# Mutations in a nanobody designed against an RNA polymerase sigma-70 region 2 domain-containing protein

The binder covered a mostly helical surface, where acidic side chains lie among hydrophobic ones, on an RNA polymerase sigma-70 region 2 domain-containing protein from *Segetibacter aerophilus*. The target sequence may represent a single domain of that protein. All structures and binding changes described here were computed by a model that scores predicted interfaces, and none was measured.

Target sequence: MTKSKIMRSSVEEDLLKVLLNNPSDGITELYDVYASVIYGSILKTVNDTDKASDILLEVFKEFIARVKAAQIGEETIFFCLYKIAQRIK

Starting nanobody (VHH, 118 residues): EVQLVESGGGLVQPGGSLRLSCTASGMTSNRNVMGWYRQAPGNQRELAATIFRGGSTRYADSVKGRFTISRDKNTVYLQMNSLKPEDTAVYYCHLFAVGSGGEVLDYWGQGTQVTVSS

A model of the two together, with the target as the first chain:
Amino acid sequence: MTKSKIMRSSVEEDLLKVLLNNPSDGITELYDVYASVIYGSILKTVNDTDKASDILLEVFKEFIARVKAAQIGEETIFFCLYKIAQRIK
Amino acid sequence: EVQLVESGGGLVQPGGSLRLSCTASGMTSNRNVMGWYRQAPGNQRELAATIFRGGSTRYADSVKGRFTISRDKNTVYLQMNSLKPEDTAVYYCHLFAVGSGGEVLDYWGQGTQVTVSS
Repeated sequence: MTKSKIMRSSVEEDLLKVLLNNPSDGITELYDVYASVIYGSILKTVNDTDKASDILLEVFKEFIARVKAAQIGEETIFFCLYKIAQRIK
Repeated sequence: EVQLVESGGGLVQPGGSLRLSCTASGMTSNRNVMGWYRQAPGNQRELAATIFRGGSTRYADSVKGRFTISRDKNTVYLQMNSLKPEDTAVYYCHLFAVGSGGEVLDYWGQGTQVTVSS
């Protein structure tokens, strides 16, 4: 992190609302934006495509649970997903 | 680095139609969200429509059923039908993406004027 706070985009705020109000659509949109970049990060660490795919699924499951529990704070969605991925490996 | 080129604004009578387009160049990721926001004089910029890379769409209640957003790769279109004076605004193309290092990328076009008047 630099000297300034990283703020979520209005797109991310809307996505969090959709995840709560219409989970099927919210999950689709979440994967659309974030799956490839998070998968790439995981793959660099584990260097195994099947394992990276399993971890990716668990990352999104955990993230969605945190959103429903109001436990994600002010961080960007990427940063939340990244931190979860680092803990699962 | 990313440039958004908008076109299609103009003056139209109530009940008329316009089609806006916006092309993004300089983007290396295909995982972006594109859309249109609008700002009428004295108002805050508000969402009109968004479209995800996978085709999921969202509309403001005020335009639902009259506006249709679509995309072809990095070009987004807004078909605006049954236009009303209340639709008069500057329309801004918007692109949201997450960079390879996780950075939030928000890009805005220069805006195109839409005026609905008798």

Residues are numbered sequentially along each chain, without an antibody numbering scheme. Each round mutated the best design so far, called the parent, and was compared with it.

At the start, the binder's Val33 (CDR1) and Phe96 (CDR3) lay against target Val11. In CDR2, Phe52 rested on target Glu29 and Val33, while Arg58 formed a salt bridge with that glutamate. Binder Arg31 paired with target Asp32, and CDR3 reached toward target Tyr34, Thr76 and Phe78.

## Round 1: F52R, R53Y and R58L

The CDR2 mutations F52R, R53Y and R58L were predicted to weaken binding greatly. In the parent, Phe52 covered target Glu29 and Val33, Arg53 grazed target Asp32, and Arg58 lay on target Val18 while pairing with Glu29. The variant could not be placed reliably. Losing both an aromatic ring and a salt bridge was a plausible cause, although the mutations could not be separated.

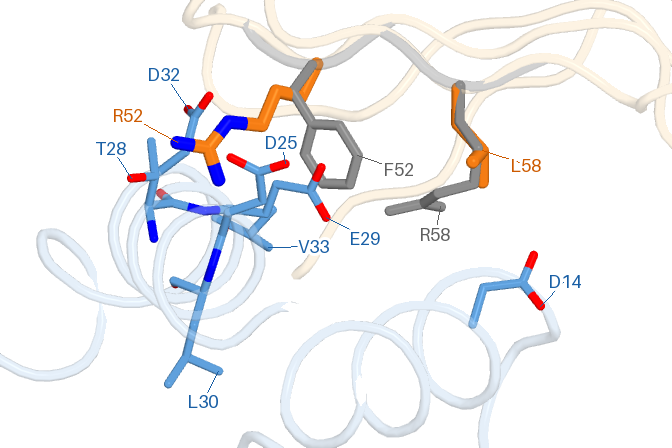
F52R and R58L near target Asp14, Glu29 and Val33, overlaid on the parent's pose, with old side chains gray, new ones orange and target residues blue. Each close-up shows one of several predicted models, with close polar atoms joined by dashes; the text follows the consensus of the predictions, so the two can differ.

## Round 2: F96W

F96W, in CDR3, was far inferior by the score. Phe96 had nestled against target Ser9, Val11 and Glu12, and the model found no dependable pose with tryptophan there. The larger ring may have fitted poorly in this parent's arrangement.

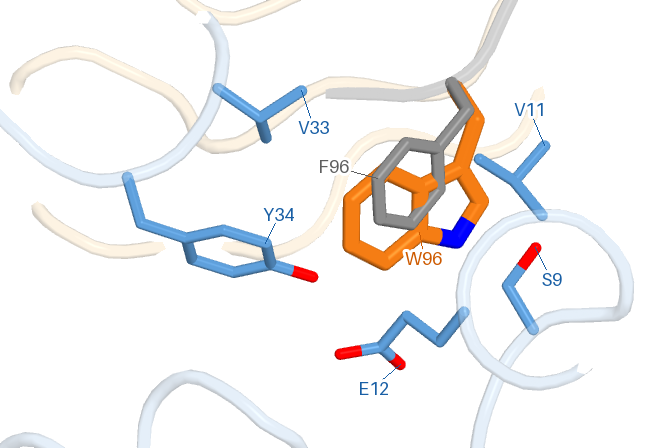
F96W overlaid on the parent's pose, with target Ser9, Val11 and Glu12.

## Round 3: V104T

With V104T, in CDR3, predicted affinity was higher, and the variant became the parent. Val104 had leaned on target Thr76, which the similarly sized but more polar threonine only brushed. Elsewhere, framework Tyr37 switched its hydrogen bond from target Ser10 to Asp14 while resting on Ser10, and binder Arg58 bonded to the backbone of target Asp25. A hydroxyl may suit this partly exposed position, but the local contacts did not explain the gain.

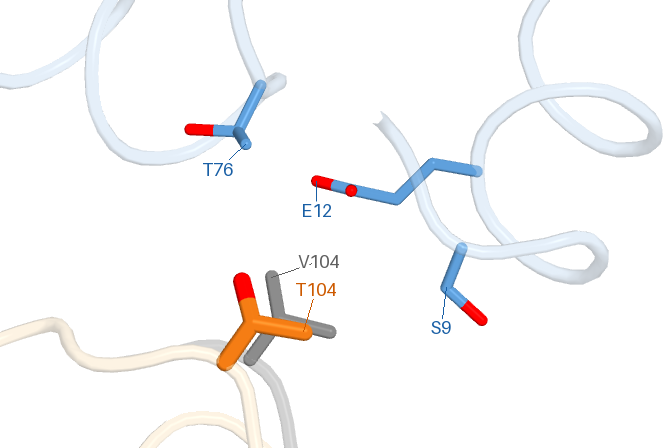
V104T with target Ser9, Glu12 and Thr76.

## Round 4: N30D, R53S and F96T

Computed binding fell steeply with N30D, R53S and F96T, and no credible pose remained. Binder Asn30 had lacked a stable partner, Arg53 had made a backbone hydrogen bond to target Asp32, and Phe96 had covered target Val11 and its neighbors. Threonine probably left too much of that surface bare, and the added negative charge may also have mattered near an acidic helix.

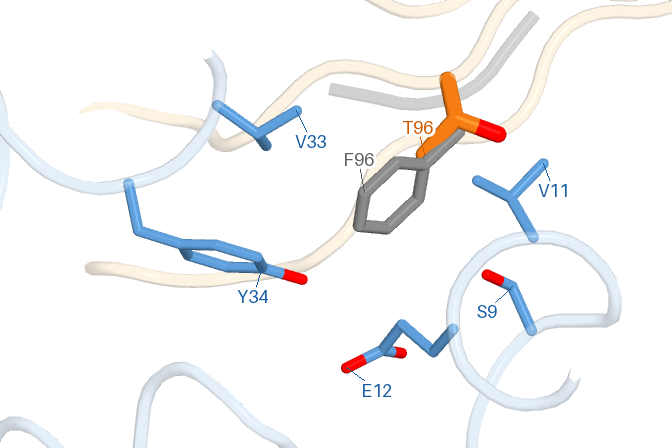
F96T with target Ser9, Val11 and Glu12.

## Round 5: V33F

The calculation strongly disfavored V33F, in CDR1. The binder's valine had made a compact hydrophobic contact with target Val11, whereas the phenylalanine variant had no reliable placement. The space was probably too tight for a ring.

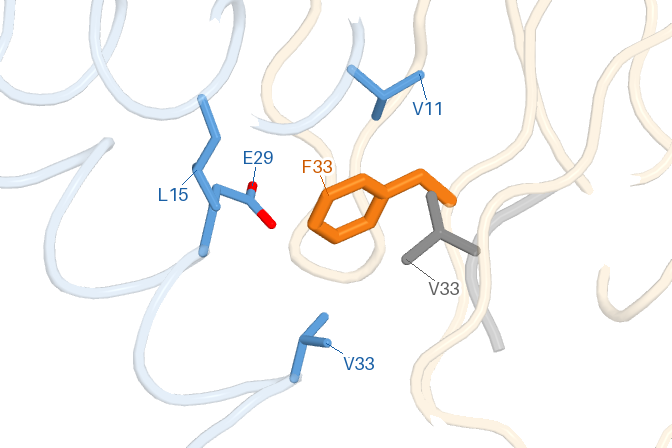
V33F with target Val11, Leu15 and Glu29.

## Round 6: S56D and G99S

S56D (CDR2) and G99S (CDR3) gave a much lower predicted affinity. Ser56 had hydrogen-bonded to target Glu29, and aspartate instead set a negative charge against that carboxylate. Binder Tyr37 also lost its bond to target Asp14. Position 99 only skimmed target Val37 before and after, making repulsion at position 56 the likelier cause.

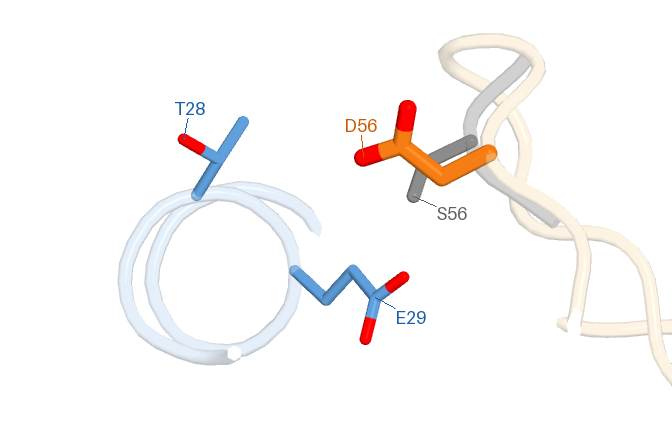
S56D with target Thr28 and Glu29.

## Round 7: G101T

G101T left computed binding essentially unchanged, and the parent was retained. Glycine and threonine at this CDR3 position both made only glancing contact with target Phe78, so the added side chain apparently had little to engage.

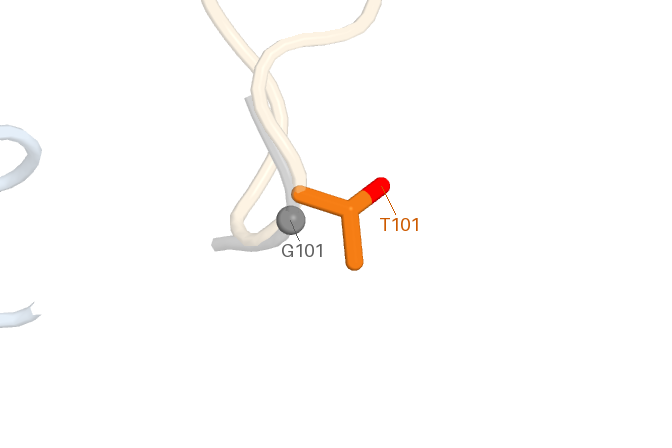
G101T, with no target residue close enough to be drawn.

## Round 8: G99D

G99D was about level with the parent by the score and was not kept. Like glycine, the aspartate scarcely reached target Val37. Binder Thr104 settled onto target Thr76, while the Tyr37 and Arg58 contacts acquired in round 3 reverted, suggesting that they counted for little. The tolerance at position 99 also supported S56D as the liability in round 6.

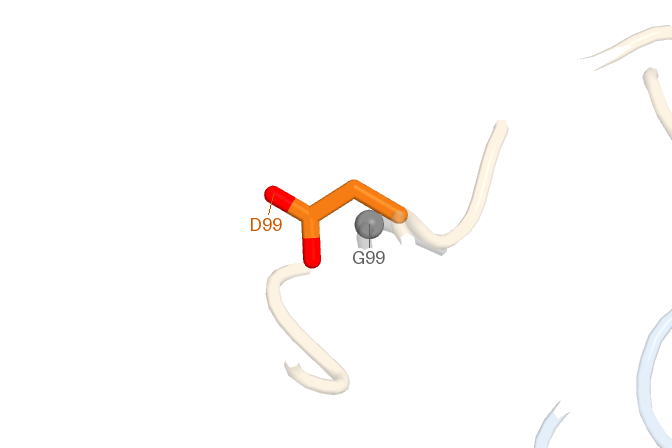
G99D, with no target residue within drawing range.

## Round 9: N32Y, R58S and F96W

N32Y, R58S and F96W together were predicted to strengthen binding, and all were carried forward. Position 32, in CDR1, had no lasting target contact as either residue. Ser58 gave up the arginine's contacts with target Val18, Asp25 and Glu29 and hydrogen-bonded to Asp14. Trp96 stayed on target Val11 and Glu12, reached target Val33 and formed a hydrogen bond to Ser9, which a phenylalanine side chain cannot do.

The pose shifted as well. Binder Leu47 met target Ser10, Thr50 bonded to target Asp14, and Phe52 moved from target Val33 toward Asp14, while framework Tyr37 lost its hold on Ser10 and Asp14. Given round 2, the tryptophan seemed to depend on its background, perhaps because the new pose gave it room. No single mutation could be credited.

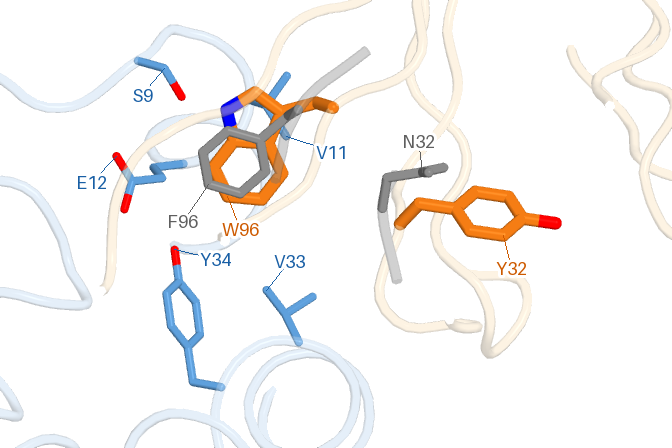
F96W and N32Y, with target Ser9, Val11, Glu12 and Val33.

## Round 10: G99I and G102L

The CDR3 pair G99I and G102L was far inferior to the new parent by the score. Position 99 remained at the fringe of target Val37. Leu102 lay against target Met1, Phe78 and Phe79, where glycine had hardly made contact, but binder Trp96 lost its hydrogen bond to target Ser9. The added hydrophobic contact may have come at the cost of the loop's preferred shape.

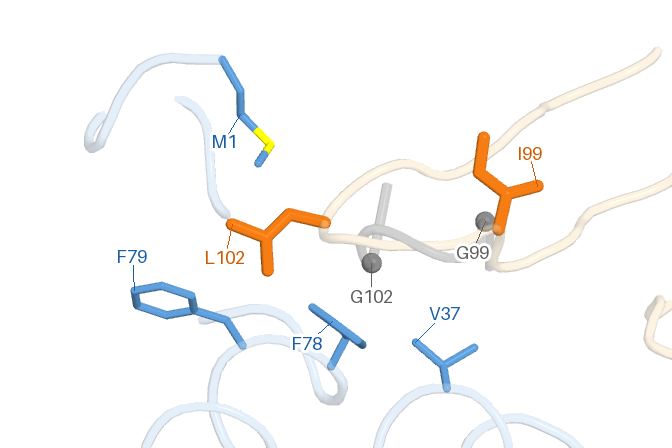
G102L and G99I, with target Met1, Val37, Phe78 and Phe79.

## Round 11: H94P and G102K

Predicted affinity dropped sharply with H94P and G102K, and the pose became uncertain. Binder His94 had only grazed target Val11, and Gly102 target Val37 and Phe78, so lost contacts explained little. Proline may have disturbed the strand entering CDR3, or the loop may have needed glycine's flexibility at position 102.

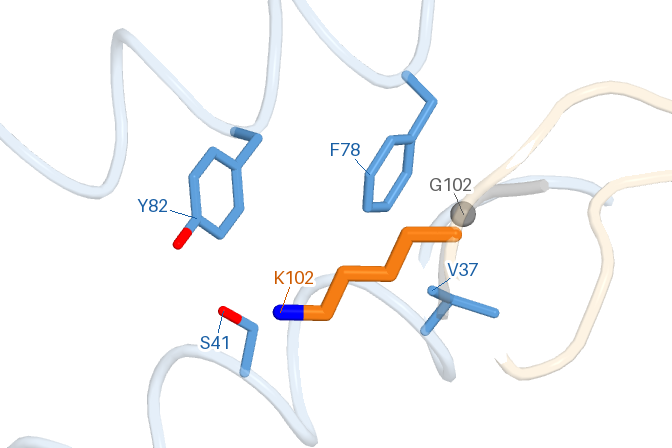
G102K with target Val37, Phe78 and Tyr82.

## Round 12: V98I

V98I, in CDR3, was heavily disfavored by the calculation. Val98 had sat against target Tyr34, and isoleucine yielded no trustworthy pose. Because it adds just one carbon, the result suggested a closely fitted site.

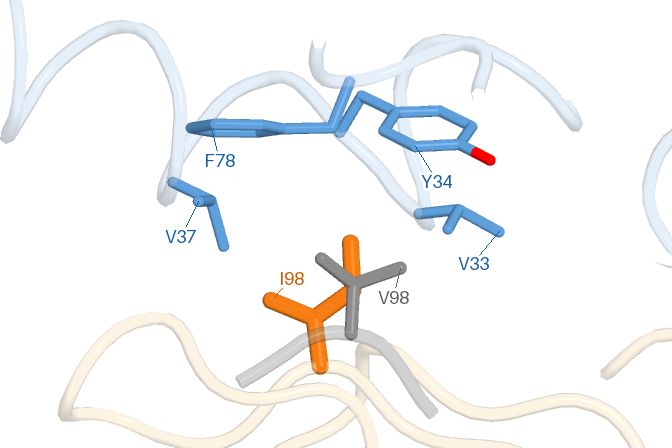
V98I overlaid on the parent's pose, with target Val33, Tyr34, Val37 and Phe78.

## Round 13: S58R and S100G

S58R and S100G made no appreciable difference to predicted affinity, and the parent stayed. Arg58 replaced the serine's hydrogen bond to target Asp14 with a salt bridge and reached Val18, but it also approached the positive charge of target Lys17. These effects may have cancelled. Position 100 stayed marginal to target Val37, while binder Arg31 and Val98 gained contact with target Val33. Serine at position 58 thus appeared unnecessary for accommodating Trp96.

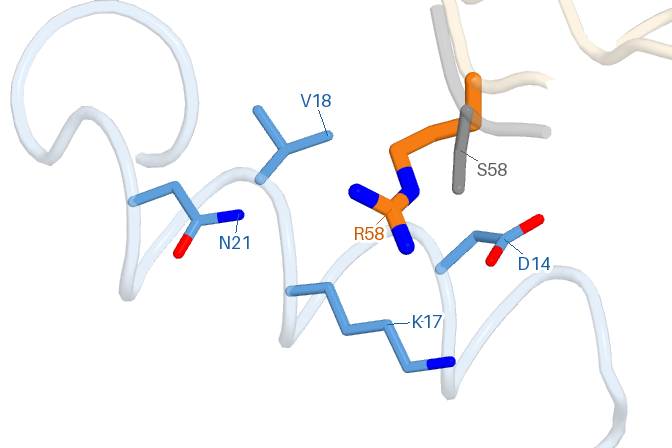
S58R with target Asp14, Lys17 and Val18.

## Round 14: F52K

F52K was predicted to weaken binding severely and left no well-defined pose. The CDR2 phenylalanine had spanned target Asp14, Leu15, Val18 and Glu29. Despite the nearby acids, a flexible, charged lysine apparently could not replace a broad ring over the hydrophobic residues between them.

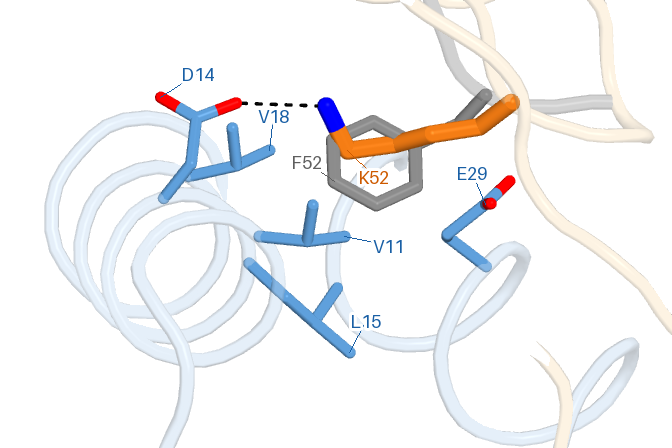
F52K with target Asp14, Leu15, Val18 and Glu29.

## Round 15: R53F

Computed binding went far down with R53F, for which the model could not settle on a pose. Binder Arg53 had been only lightly in touch with target Glu29 and Asp32, so direct contacts did not account for the loss. Its charge may have complemented this acidic patch from a distance.

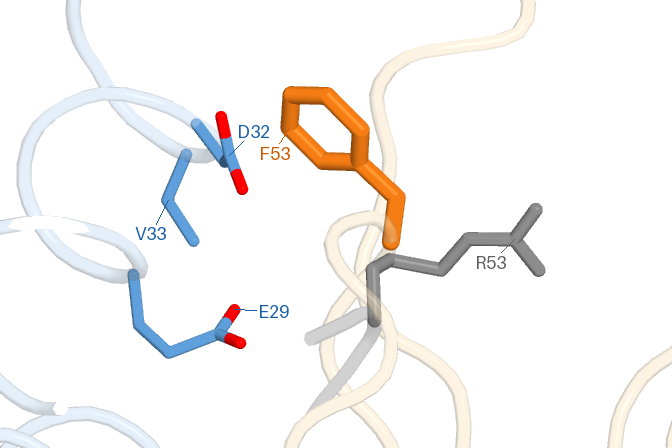
R53F with target Glu29, Asp32 and Val33.

## Round 16: G54R and S100D

The calculation favored G54R with S100D, and this variant became the parent. Gly54, in CDR2, had offered just a backbone hydrogen bond to target Glu29. Arginine kept that bond, lay along target Thr28, Glu29 and Asp32, and formed a salt bridge with Asp32. Binder Arg31 gained contact with target Val33, and Phe52 drew away from target Val18. Position 100 remained barely within reach of target Val37, so the arginine was the likelier source of the gain, though it was not tested alone.

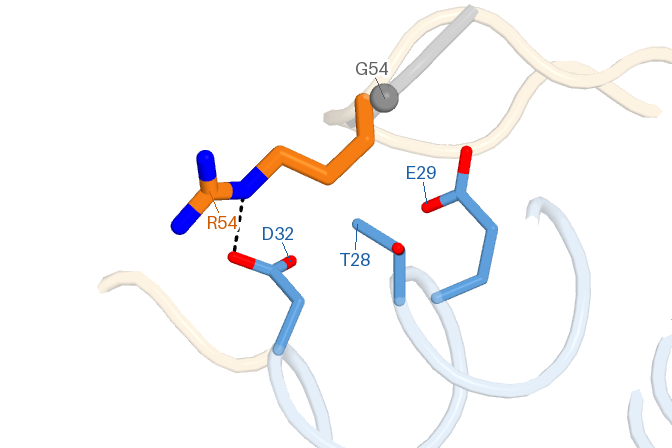
G54R with target Thr28, Glu29 and Asp32.

## Round 17: F52N

With F52N, predicted affinity was much lower. The binder adopted a different pose, in which Asn52 met target Asp32 instead of the Asp14, Leu15 and Glu29 covered by phenylalanine. A small polar amide probably could not anchor CDR2 as the ring had.

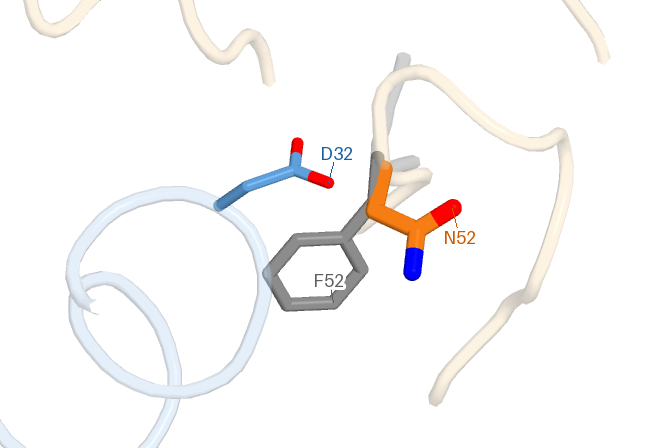
F52N with target Asp32, the parent being overlaid on the new pose.

## Round 18: N30S, F52L and R53Q

N30S, F52L and R53Q were together far inferior by the score. Ser30 lost the asparagine's faint contact with target Asp32. Leu52 slid from target Asp14 and Leu15 toward Val18 and Asp25, still touching Glu29. Gln53 made a backbone hydrogen bond to target Glu29 but could not keep the arginine's salt bridge with Asp32.

In the shifted pose, binder Tyr37 bonded to target Asp14 and Trp96 reached target Leu15 and Tyr34. These gains apparently did not offset the losses, which included binder Val33 and Leu47 leaving target Val11.

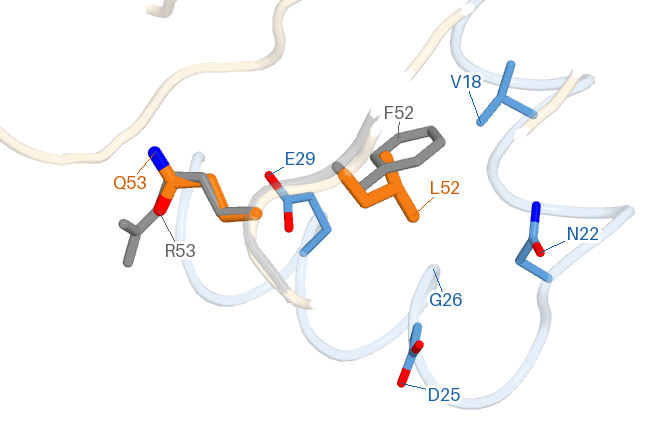
F52L and R53Q with target Val18, Asp25 and Glu29, the parent being overlaid on the new pose.

## Round 19: F52V, W96Y and D106Y

F52V, W96Y and D106Y caused a large fall in computed binding. Val52 retained only target Glu29 from the phenylalanine's contacts. Tyr96 stayed on target Val11 and exchanged the tryptophan's hydrogen bond to Ser9 for bonds to Glu12 and Tyr34. Tyr106, replacing an aspartate with no steady partner, bonded to target Ser9 and touched Val11.

The pose moved, and binder Val33 and Leu47 again left target Val11. New hydrogen bonds seemingly could not compensate for the disturbed hydrophobic fit.

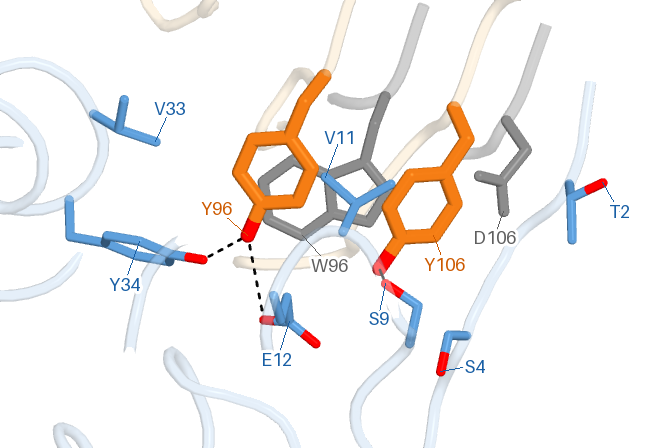
W96Y and D106Y with target Ser9, Val11, Glu12 and Tyr34.

## The resulting design

The best design came from round 16 and carried N32Y, G54R, R58S, F96W, S100D and V104T. Its predicted affinity was far higher than that of the starting nanobody, and its interface was modelled with confidence.

Final sequence: EVQLVESGGGLVQPGGSLRLSCTASGMTSNRYVMGWYRQAPGNQRELAATIFRRGSTSYADSVKGRFTISRDKNTVYLQMNSLKPEDTAVYYCHLWAVGDGGETLDYWGQGTQVTVSS

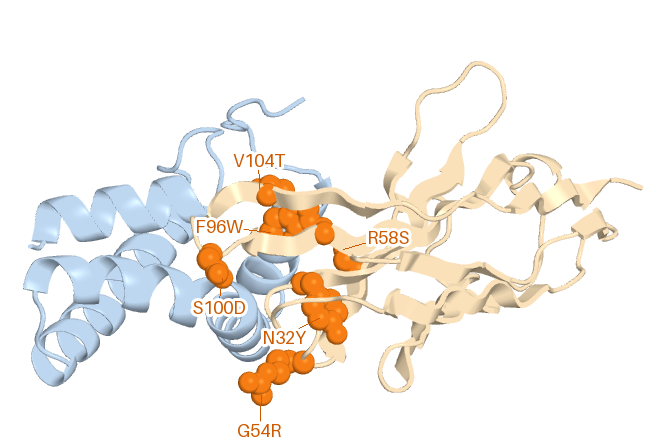
The final complex, with the target pale blue, the binder pale orange and side chains that differ from the start shown as orange spheres.

## What the predictions favored on this target

The predictions favored a closely fitted hydrophobic center. Binder Val33, Leu47 and Trp96 surrounded target Val11, while Val98 met target Val33 and Tyr34. Enlarging either binder valine was strongly disfavored, and tryptophan at position 96 was favored only in combination with other mutations. Position 52 called for phenylalanine across target Asp14, Leu15 and Glu29, as every variant replacing it scored far worse.

Around that center, the calculation preferred positive charges and hydrogen-bond donors facing the target's acids. Binder Arg53 and Arg54 paired with target Asp32, Ser56 bonded to target Glu29, and Thr50 bonded to target Asp14. Position 58 accepted serine or arginine. The CDR3 tip at positions 99 to 101 tolerated small or acidic residues, and threonine was preferred to valine at position 104.

The predictions argued against an acid beside target Glu29, against removing binder Arg53 and, less certainly, against a large side chain in place of binder Gly102. Added contacts did not help in variants that also loosened the fit around target Val11.